# Shaping a nanobody against glycine cleavage system H protein

Our target is the glycine cleavage system H protein, the small carrier that shuttles intermediates during glycine breakdown. The site we are looking at combines exposed loops, the side of a strand and a helical patch.

Here is the target: MDRKLKFNESHEWIKDNGNGTITIGISDHAQQLLGDVVFVDLPKVGRKVKIGEGFSLVESAKVVSNIYAPVNGEIVEVNKILERKPELINEEPFNGGWIVKIKLTDNCNLDHLMTAGVYQASIEN

And here is our starting nanobody: QVQLQESGGGLVQAGGSLRLSCAASGSKVSKYIMTWYRQAPGKQREWVATMLTSGFPSYASSVEGRFTLSRDNAKNTVYLQMNSLKPEDTAVYYCNLERGVTNYWGQGTQVTVSS

Structure prediction before any mutation:
Amino acid sequence: MDRKLKFNESHEWIKDNGNGTITIGISDHAQQLLGDVVFVDLPKVGRKVKIGEGFSLVESAKVVSNIYAPVNGEIVEVNKILERKPELINEEPFNGGWIVKIKLTDNCNLDHLMTAGVYQASIEN
Amino acid sequence: QVQLQESGGGLVQAGGSLRLSCAASGSKVSKYIMTWYRQAPGKQREWVATMLTSGFPSYASSVEGRFTLSRDNAKNTVYLQMNSLKPEDTAVYYCNLERGVTNYWGQGTQVTVSS
Repeated sequence: MDRKLKFNESHEWIKDNGNGTITIGISDHAQQLLGDVVFVDLPKVGRKVKIGEGFSLVESAKVVSNIYAPVNGEIVEVNKILERKPELINEEPFNGGWIVKIKLTDNCNLDHLMTAGVYQASIEN
Repeated sequence: QVQLQESGGGLVQAGGSLRLSCAASGSKVSKYIMTWYRQAPGKQREWVATMLTSGFPSYASSVEGRFTLSRDNAKNTVYLQMNSLKPEDTAVYYCNLERGVTNYWGQGTQVTVSS
């Protein structure tokens, strides 16, 4: 697990791209709990999101899980490959399995999110 | 197992108020993300408001300033206070609890706002 990643309490990982945008996906822990992913309901580019908003869904054979926005911002890119290869979420959760990129609002930062160490401790209990 | 029961819906005139309740059993509302959604006939389900485990509330732009989340941990219940209701708020309102990656849903409560 990349120690520079941040994590939401709903198991999204957040990579700060360093340019006012972030990339998000679901953690390795979350994809293990889900099992084999068969569908991702990707949002449209341009959609605005707020912290705690369920803006997308990941469906496995076992469950349907919400993806929650970790920041206030705007969807600027979606991983369209997941429409035909949703299993990338299982195979490469931190790489090819990324889901959306979000442009942060001017007043939004990442200080409310967990560090990788805090997140790792939270899922071990 | 986890069960959610919504209540407090009904028929109300525009400008009126309702308080929805989501009572949980089998899980504590304070430990997991609690979310309200709504669905009007012929429309996709729409996010309304989320309460994070910290108690921090977030609201859809369409309801911000009019709706207020609260939580009573002793009653294991989340509330949605809906003020200044508009006909476009007419929908079935659903409560959601996320534990791990599993989402639990209530059966919904109907809110109808007459003009």

Numbering runs sequentially along each chain, without an antibody scheme. Every structure and binding effect we discuss is computed, not measured.

At the outset, the binder's CDR1 and CDR2 meet the target's loops around Glu9 and Gly52, with framework residues helping at target Lys50. CDR3 reaches the target's helical Leu33 and Leu34 and its strand from Ser65 to Tyr68. Each variant adds one substitution to the running best.

## 1. N103Q

Judged against the running best, our starting design, N103Q in CDR3 confers diminished predicted binding. The binder's Asn103 hydrogen-bonds to target Asn66, while the glutamine variant cannot be placed reliably. Perhaps an extra methylene carries the amide past its partner.

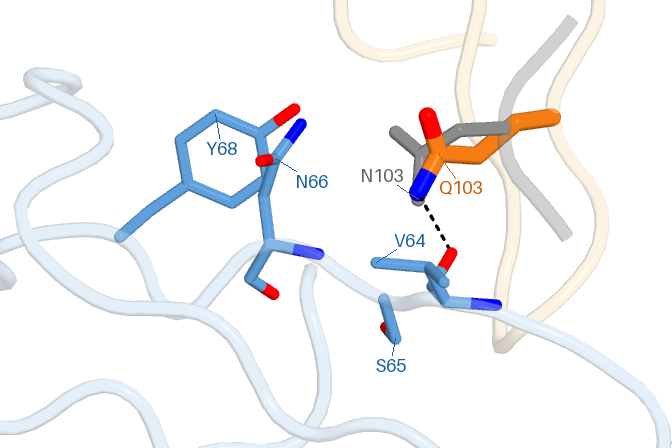
N103Q near target Val64, Ser65, Asn66 and Tyr68, with the old side chain gray, the new one orange and target residues blue. The close-ups each come from a single predicted structure, whose polar contacts are dashed; the text follows the consensus of the predictions, so the two can differ.

## 2. T50H

It seems that T50H, in CDR2, is unfavorable to predicted binding. The binder's Thr50 rests against target Gly52 and hydrogen-bonds to its backbone. Histidine leaves the pose uncertain; its ring may be too bulky for so close an approach.

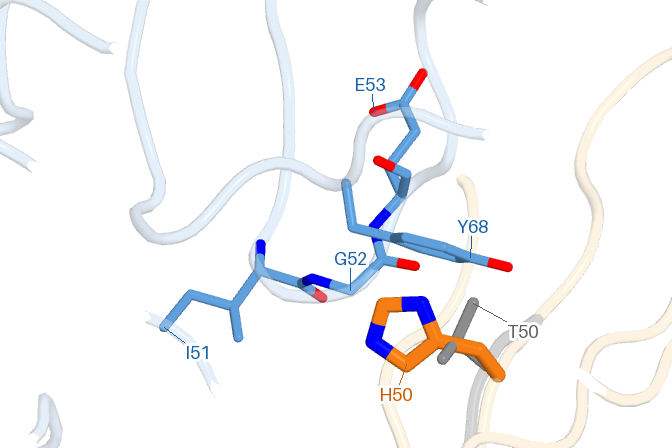
T50H, overlaid on the earlier pose, near target Ile51, Gly52 and Glu53.

## 3. G100D

With G100D in CDR3, predicted affinity increases greatly. The binder's glycine only grazes target His11 and Leu33, whereas aspartate settles against Leu33. Binder Glu98 also gains hydrogen bonds to target Ser65 and Asn66, though binder Tyr37 loses its bond to Asn66 and binder Val101 leaves target Ala30. Replacing a flexible glycine may steady the loop. We carry G100D forward.

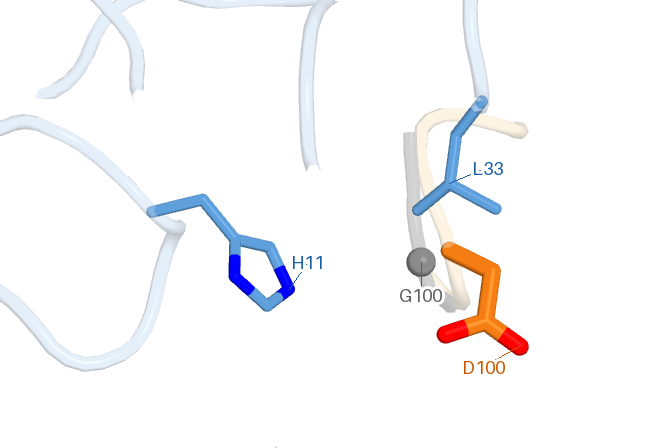
G100D beside target His11 and Leu33.

## 4. D100A

Now take D100A, which is predicted to weaken affinity. Where the binder's aspartate lies against target Leu33, alanine hardly reaches it. Apparently a methyl group is too little to do the aspartate's job.

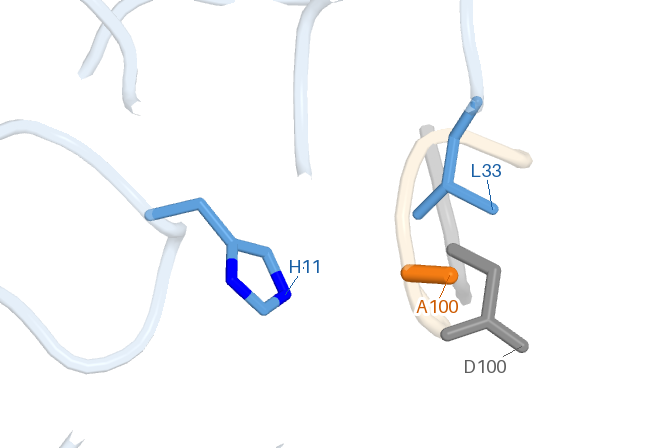
D100A beside target His11 and Leu33.

## 5. S58D

Carrying S58D in CDR2, the binder is greatly impaired in predicted binding. Its Ser58 hydrogen-bonds to the backbone of target Ile51, and with aspartate no dependable pose emerges. If the hydroxyl donates that bond, a carboxylate could not replace it.

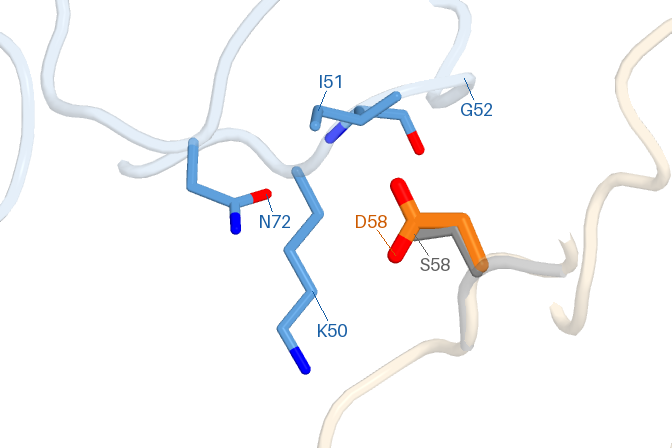
S58D, overlaid on the earlier pose, near target Lys50, Ile51 and Gly52.

## 6. N103D

Against the running best, N103D confers sharply diminished predicted binding. The binder's Asn103 now hydrogen-bonds to both the Val64 backbone and Asn66 of the target. Aspartate gives no trustworthy arrangement despite its similar size, suggesting that the amide's donor group or its neutrality matters.

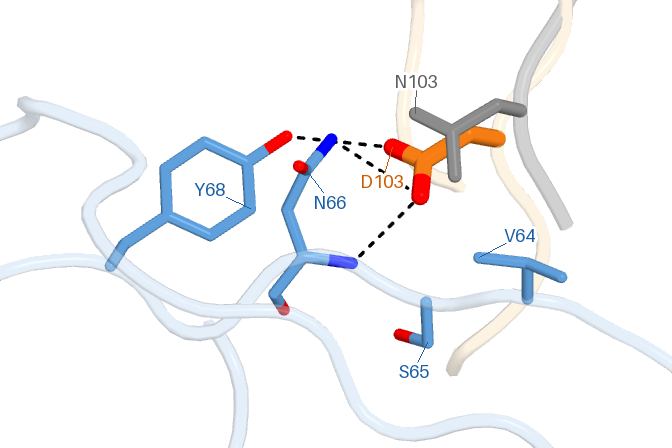
N103D near target Val64, Ser65, Asn66 and Tyr68.

## 7. V101I

V101I, in CDR3, appears highly unfavorable to modelled binding. The binder's valine nestles against target Leu33 and Leu34. Isoleucine keeps both, adds target Ala30 and Val63, and makes a backbone hydrogen bond to target Ser65. But look next door: binder Glu98 loses its bonds to Ser65 and Asn66. The larger side chain may shift the loop, so more contact need not mean a better fit.

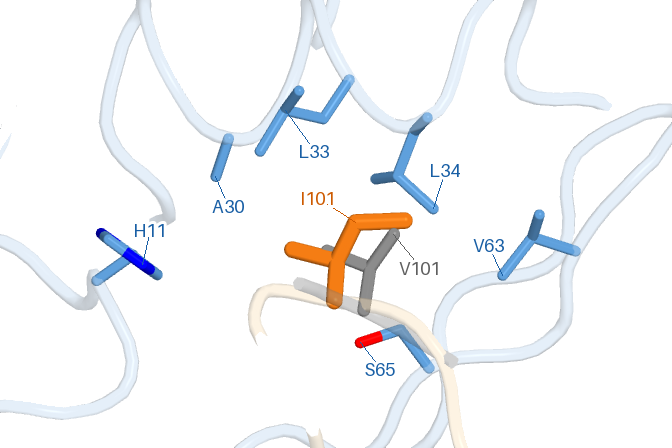
V101I among target Ala30, Leu33, Leu34, Val63 and Ser65.

## 8. T50D

The T50D variant's predicted affinity falls steeply. Threonine's snug, hydrogen-bonded fit at target Gly52 gives way to an unresolved pose. Charge near target Glu53 may hurt, but since histidine also does poorly, the position probably favors a small, neutral hydroxyl side chain.

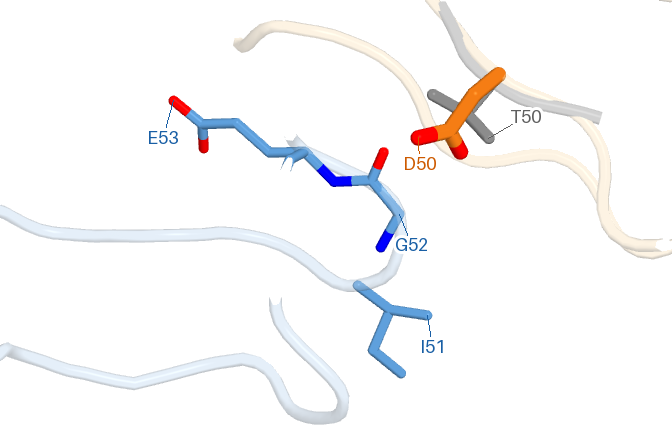
T50D, overlaid on the earlier pose, near target Ile51, Gly52 and Glu53.

## 9. N103Y

Next is N103Y, which greatly weakens predicted affinity. Asparagine bonds to target Val64 and Asn66, but the tyrosine variant cannot be positioned with confidence. Taken with glutamine and aspartate, this suggests that the strand wants a short, neutral amide here.

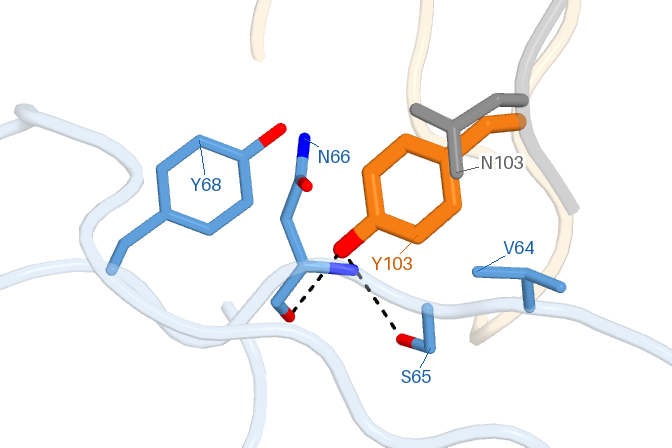
N103Y near target Val64, Ser65, Asn66 and Tyr68.

## 10. I33V

With I33V in CDR1, the binder is expected to bind far less well than the running best. Its Ile33 leans on target Glu9 and Tyr68, while valine yields no reliable pose. The shorter side chain may lack the reach, although the contacts alone don't explain so large a drop.

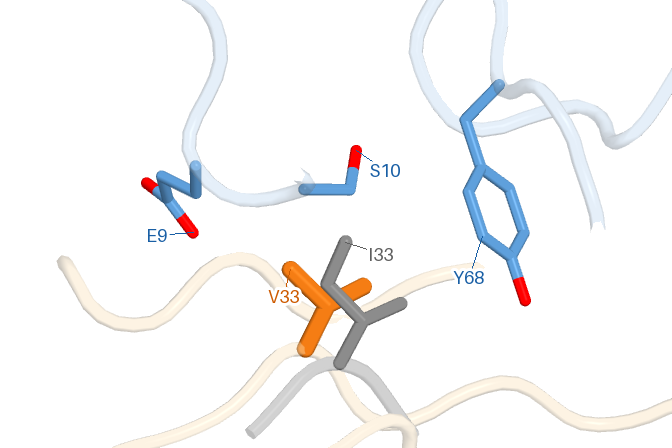
I33V near target Glu9, Ser10 and Tyr68.

## 11. T102V

Judged against the running best, T102V in CDR3 confers improved predicted binding. Threonine and valine both merely brush target Val63, so the contacts don't explain the gain. Exchanging a hydroxyl for a methyl might suit that nonpolar neighbor or the loop's own shape. We carry T102V forward.

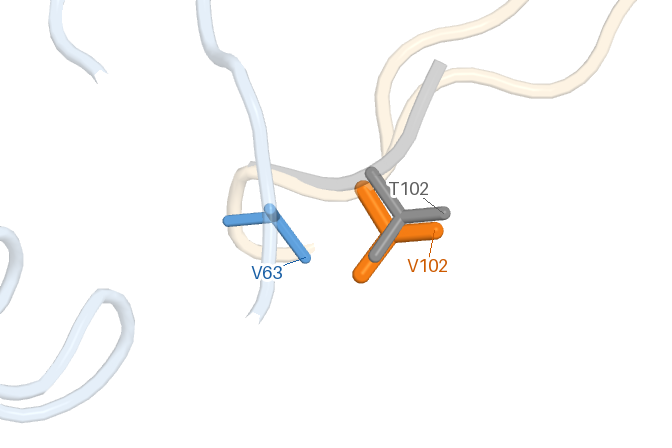
T102V beside target Val63.

## 12. E98F

It seems that E98F, in CDR3, is favorable to predicted binding. The binder's glutamate hydrogen-bonds to target Ser65 and Tyr68 and lies against the latter. Phenylalanine gives up those bonds and fits against target Ser10 and Tyr68, plausibly covering that surface without burying a charge.

Elsewhere, hydrogen bonds form from binder Tyr37 to target Asn66, binder Ser61 to target Lys50, and binder Asp100 to target His11, while binder Trp47 leaves target Gly52. E98F joins the running best.

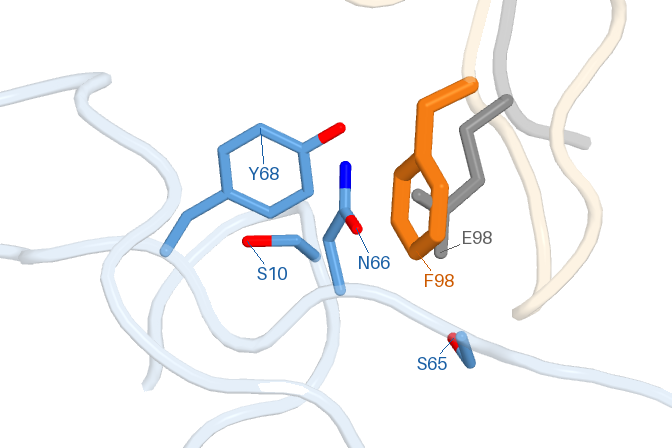
E98F near target Ser10, Ser65, Asn66 and Tyr68.

## 13. F98Q

The F98Q variant's predicted affinity decreases. Glutamine touches and hydrogen-bonds to target Tyr68 but lacks the ring's contact with target Ser10, and binder Ser61 loses its bond to target Lys50. Since neutral glutamine also trails phenylalanine, the ring probably offers more than the removal of a charge.

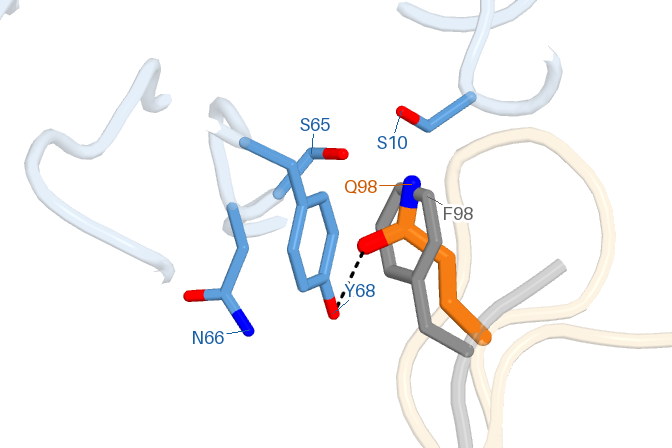
F98Q near target Ser10, Ser65, Asn66 and Tyr68.

## 14. D100T

Consider D100T, which weakens computed affinity. The binder's aspartate now hydrogen-bonds to target His11 while touching Leu33. Threonine touches both without that bond, and binder Val101 loses its backbone bond to target Ser65. With glycine and alanine also behind, the carboxylate seems best suited to this histidine's neighborhood.

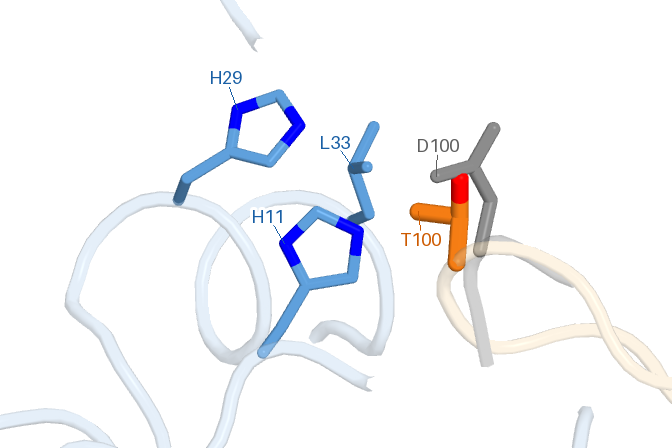
D100T near target His11, His29 and Leu33.

## 15. I33Q

Carrying I33Q, the binder is essentially unchanged in predicted binding. Isoleucine here contacts target Glu9 and Ser10, whereas glutamine lies against target Tyr68. Binder Trp47 regains target Gly52, binder Asn103 trades its bond to the target's Val64 backbone for one to Tyr68, and binder Asp100 loses its bond to target His11. These shifts may cancel. Recalling valine, length could matter more than polarity here. We keep isoleucine.

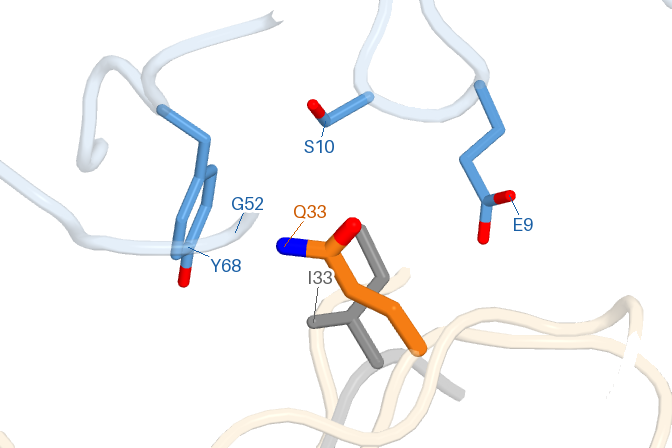
I33Q near target Glu9, Ser10, Gly52 and Tyr68.

## 16. S58V

Relative to the running best, S58V confers greatly diminished predicted binding. Valine presses against target Lys50 and Ile51 but cannot make serine's hydrogen bond to the Ile51 backbone. Together with aspartate, that points to a need for the small hydroxyl.

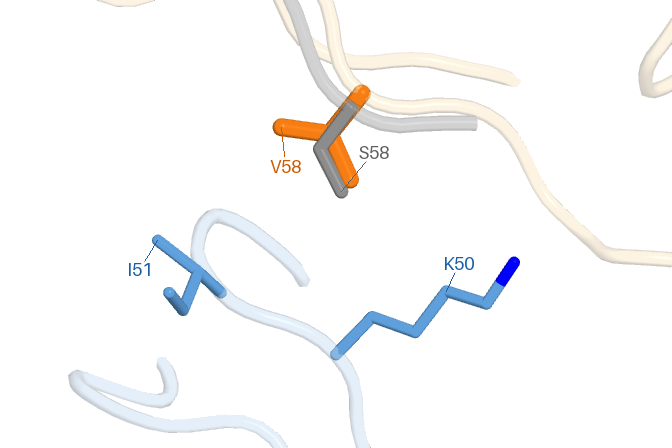
S58V beside target Lys50 and Ile51.

## What this target wants

Our best design overall combines E98F, G100D and T102V, all in CDR3. It has a confidently modelled interface and is predicted to bind far better than the start.

Here is its sequence: QVQLQESGGGLVQAGGSLRLSCAASGSKVSKYIMTWYRQAPGKQREWVATMLTSGFPSYASSVEGRFTLSRDNAKNTVYLQMNSLKPEDTAVYYCNLFRDVVNYWGQGTQVTVSS

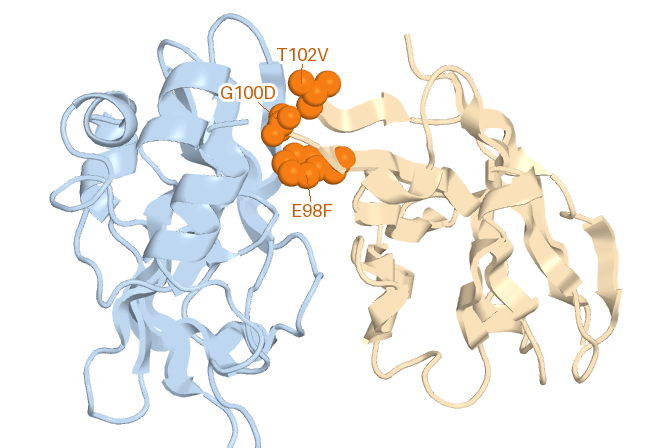
The final complex, with the target pale blue, the binder pale orange and side chains that differ from the start as orange spheres.

In the binder's CDR3, the predictions favor an aromatic ring at 98 against target Ser10 and Tyr68, and aspartate at 100 by target His11 and Leu33. They favor valine at 101 on the helical patch, valine over threonine at 102, and asparagine at 103 by the target's Val64 backbone.

In CDR2, they favor small hydroxyl side chains, Thr50 and Ser58, bonded to the backbone of target Gly52 and Ile51. Position 33 in CDR1 seems to need reach, from isoleucine or glutamine. Other modelled supports go untested, including binder Thr53 at target Glu9 and the salt bridge from binder Glu64 to target Lys50.

Finally, the predictions argue against shortening binder position 33, enlarging 101, or replacing the short polar side chains at 50, 58 and 103 with charged, bulkier or nonpolar ones.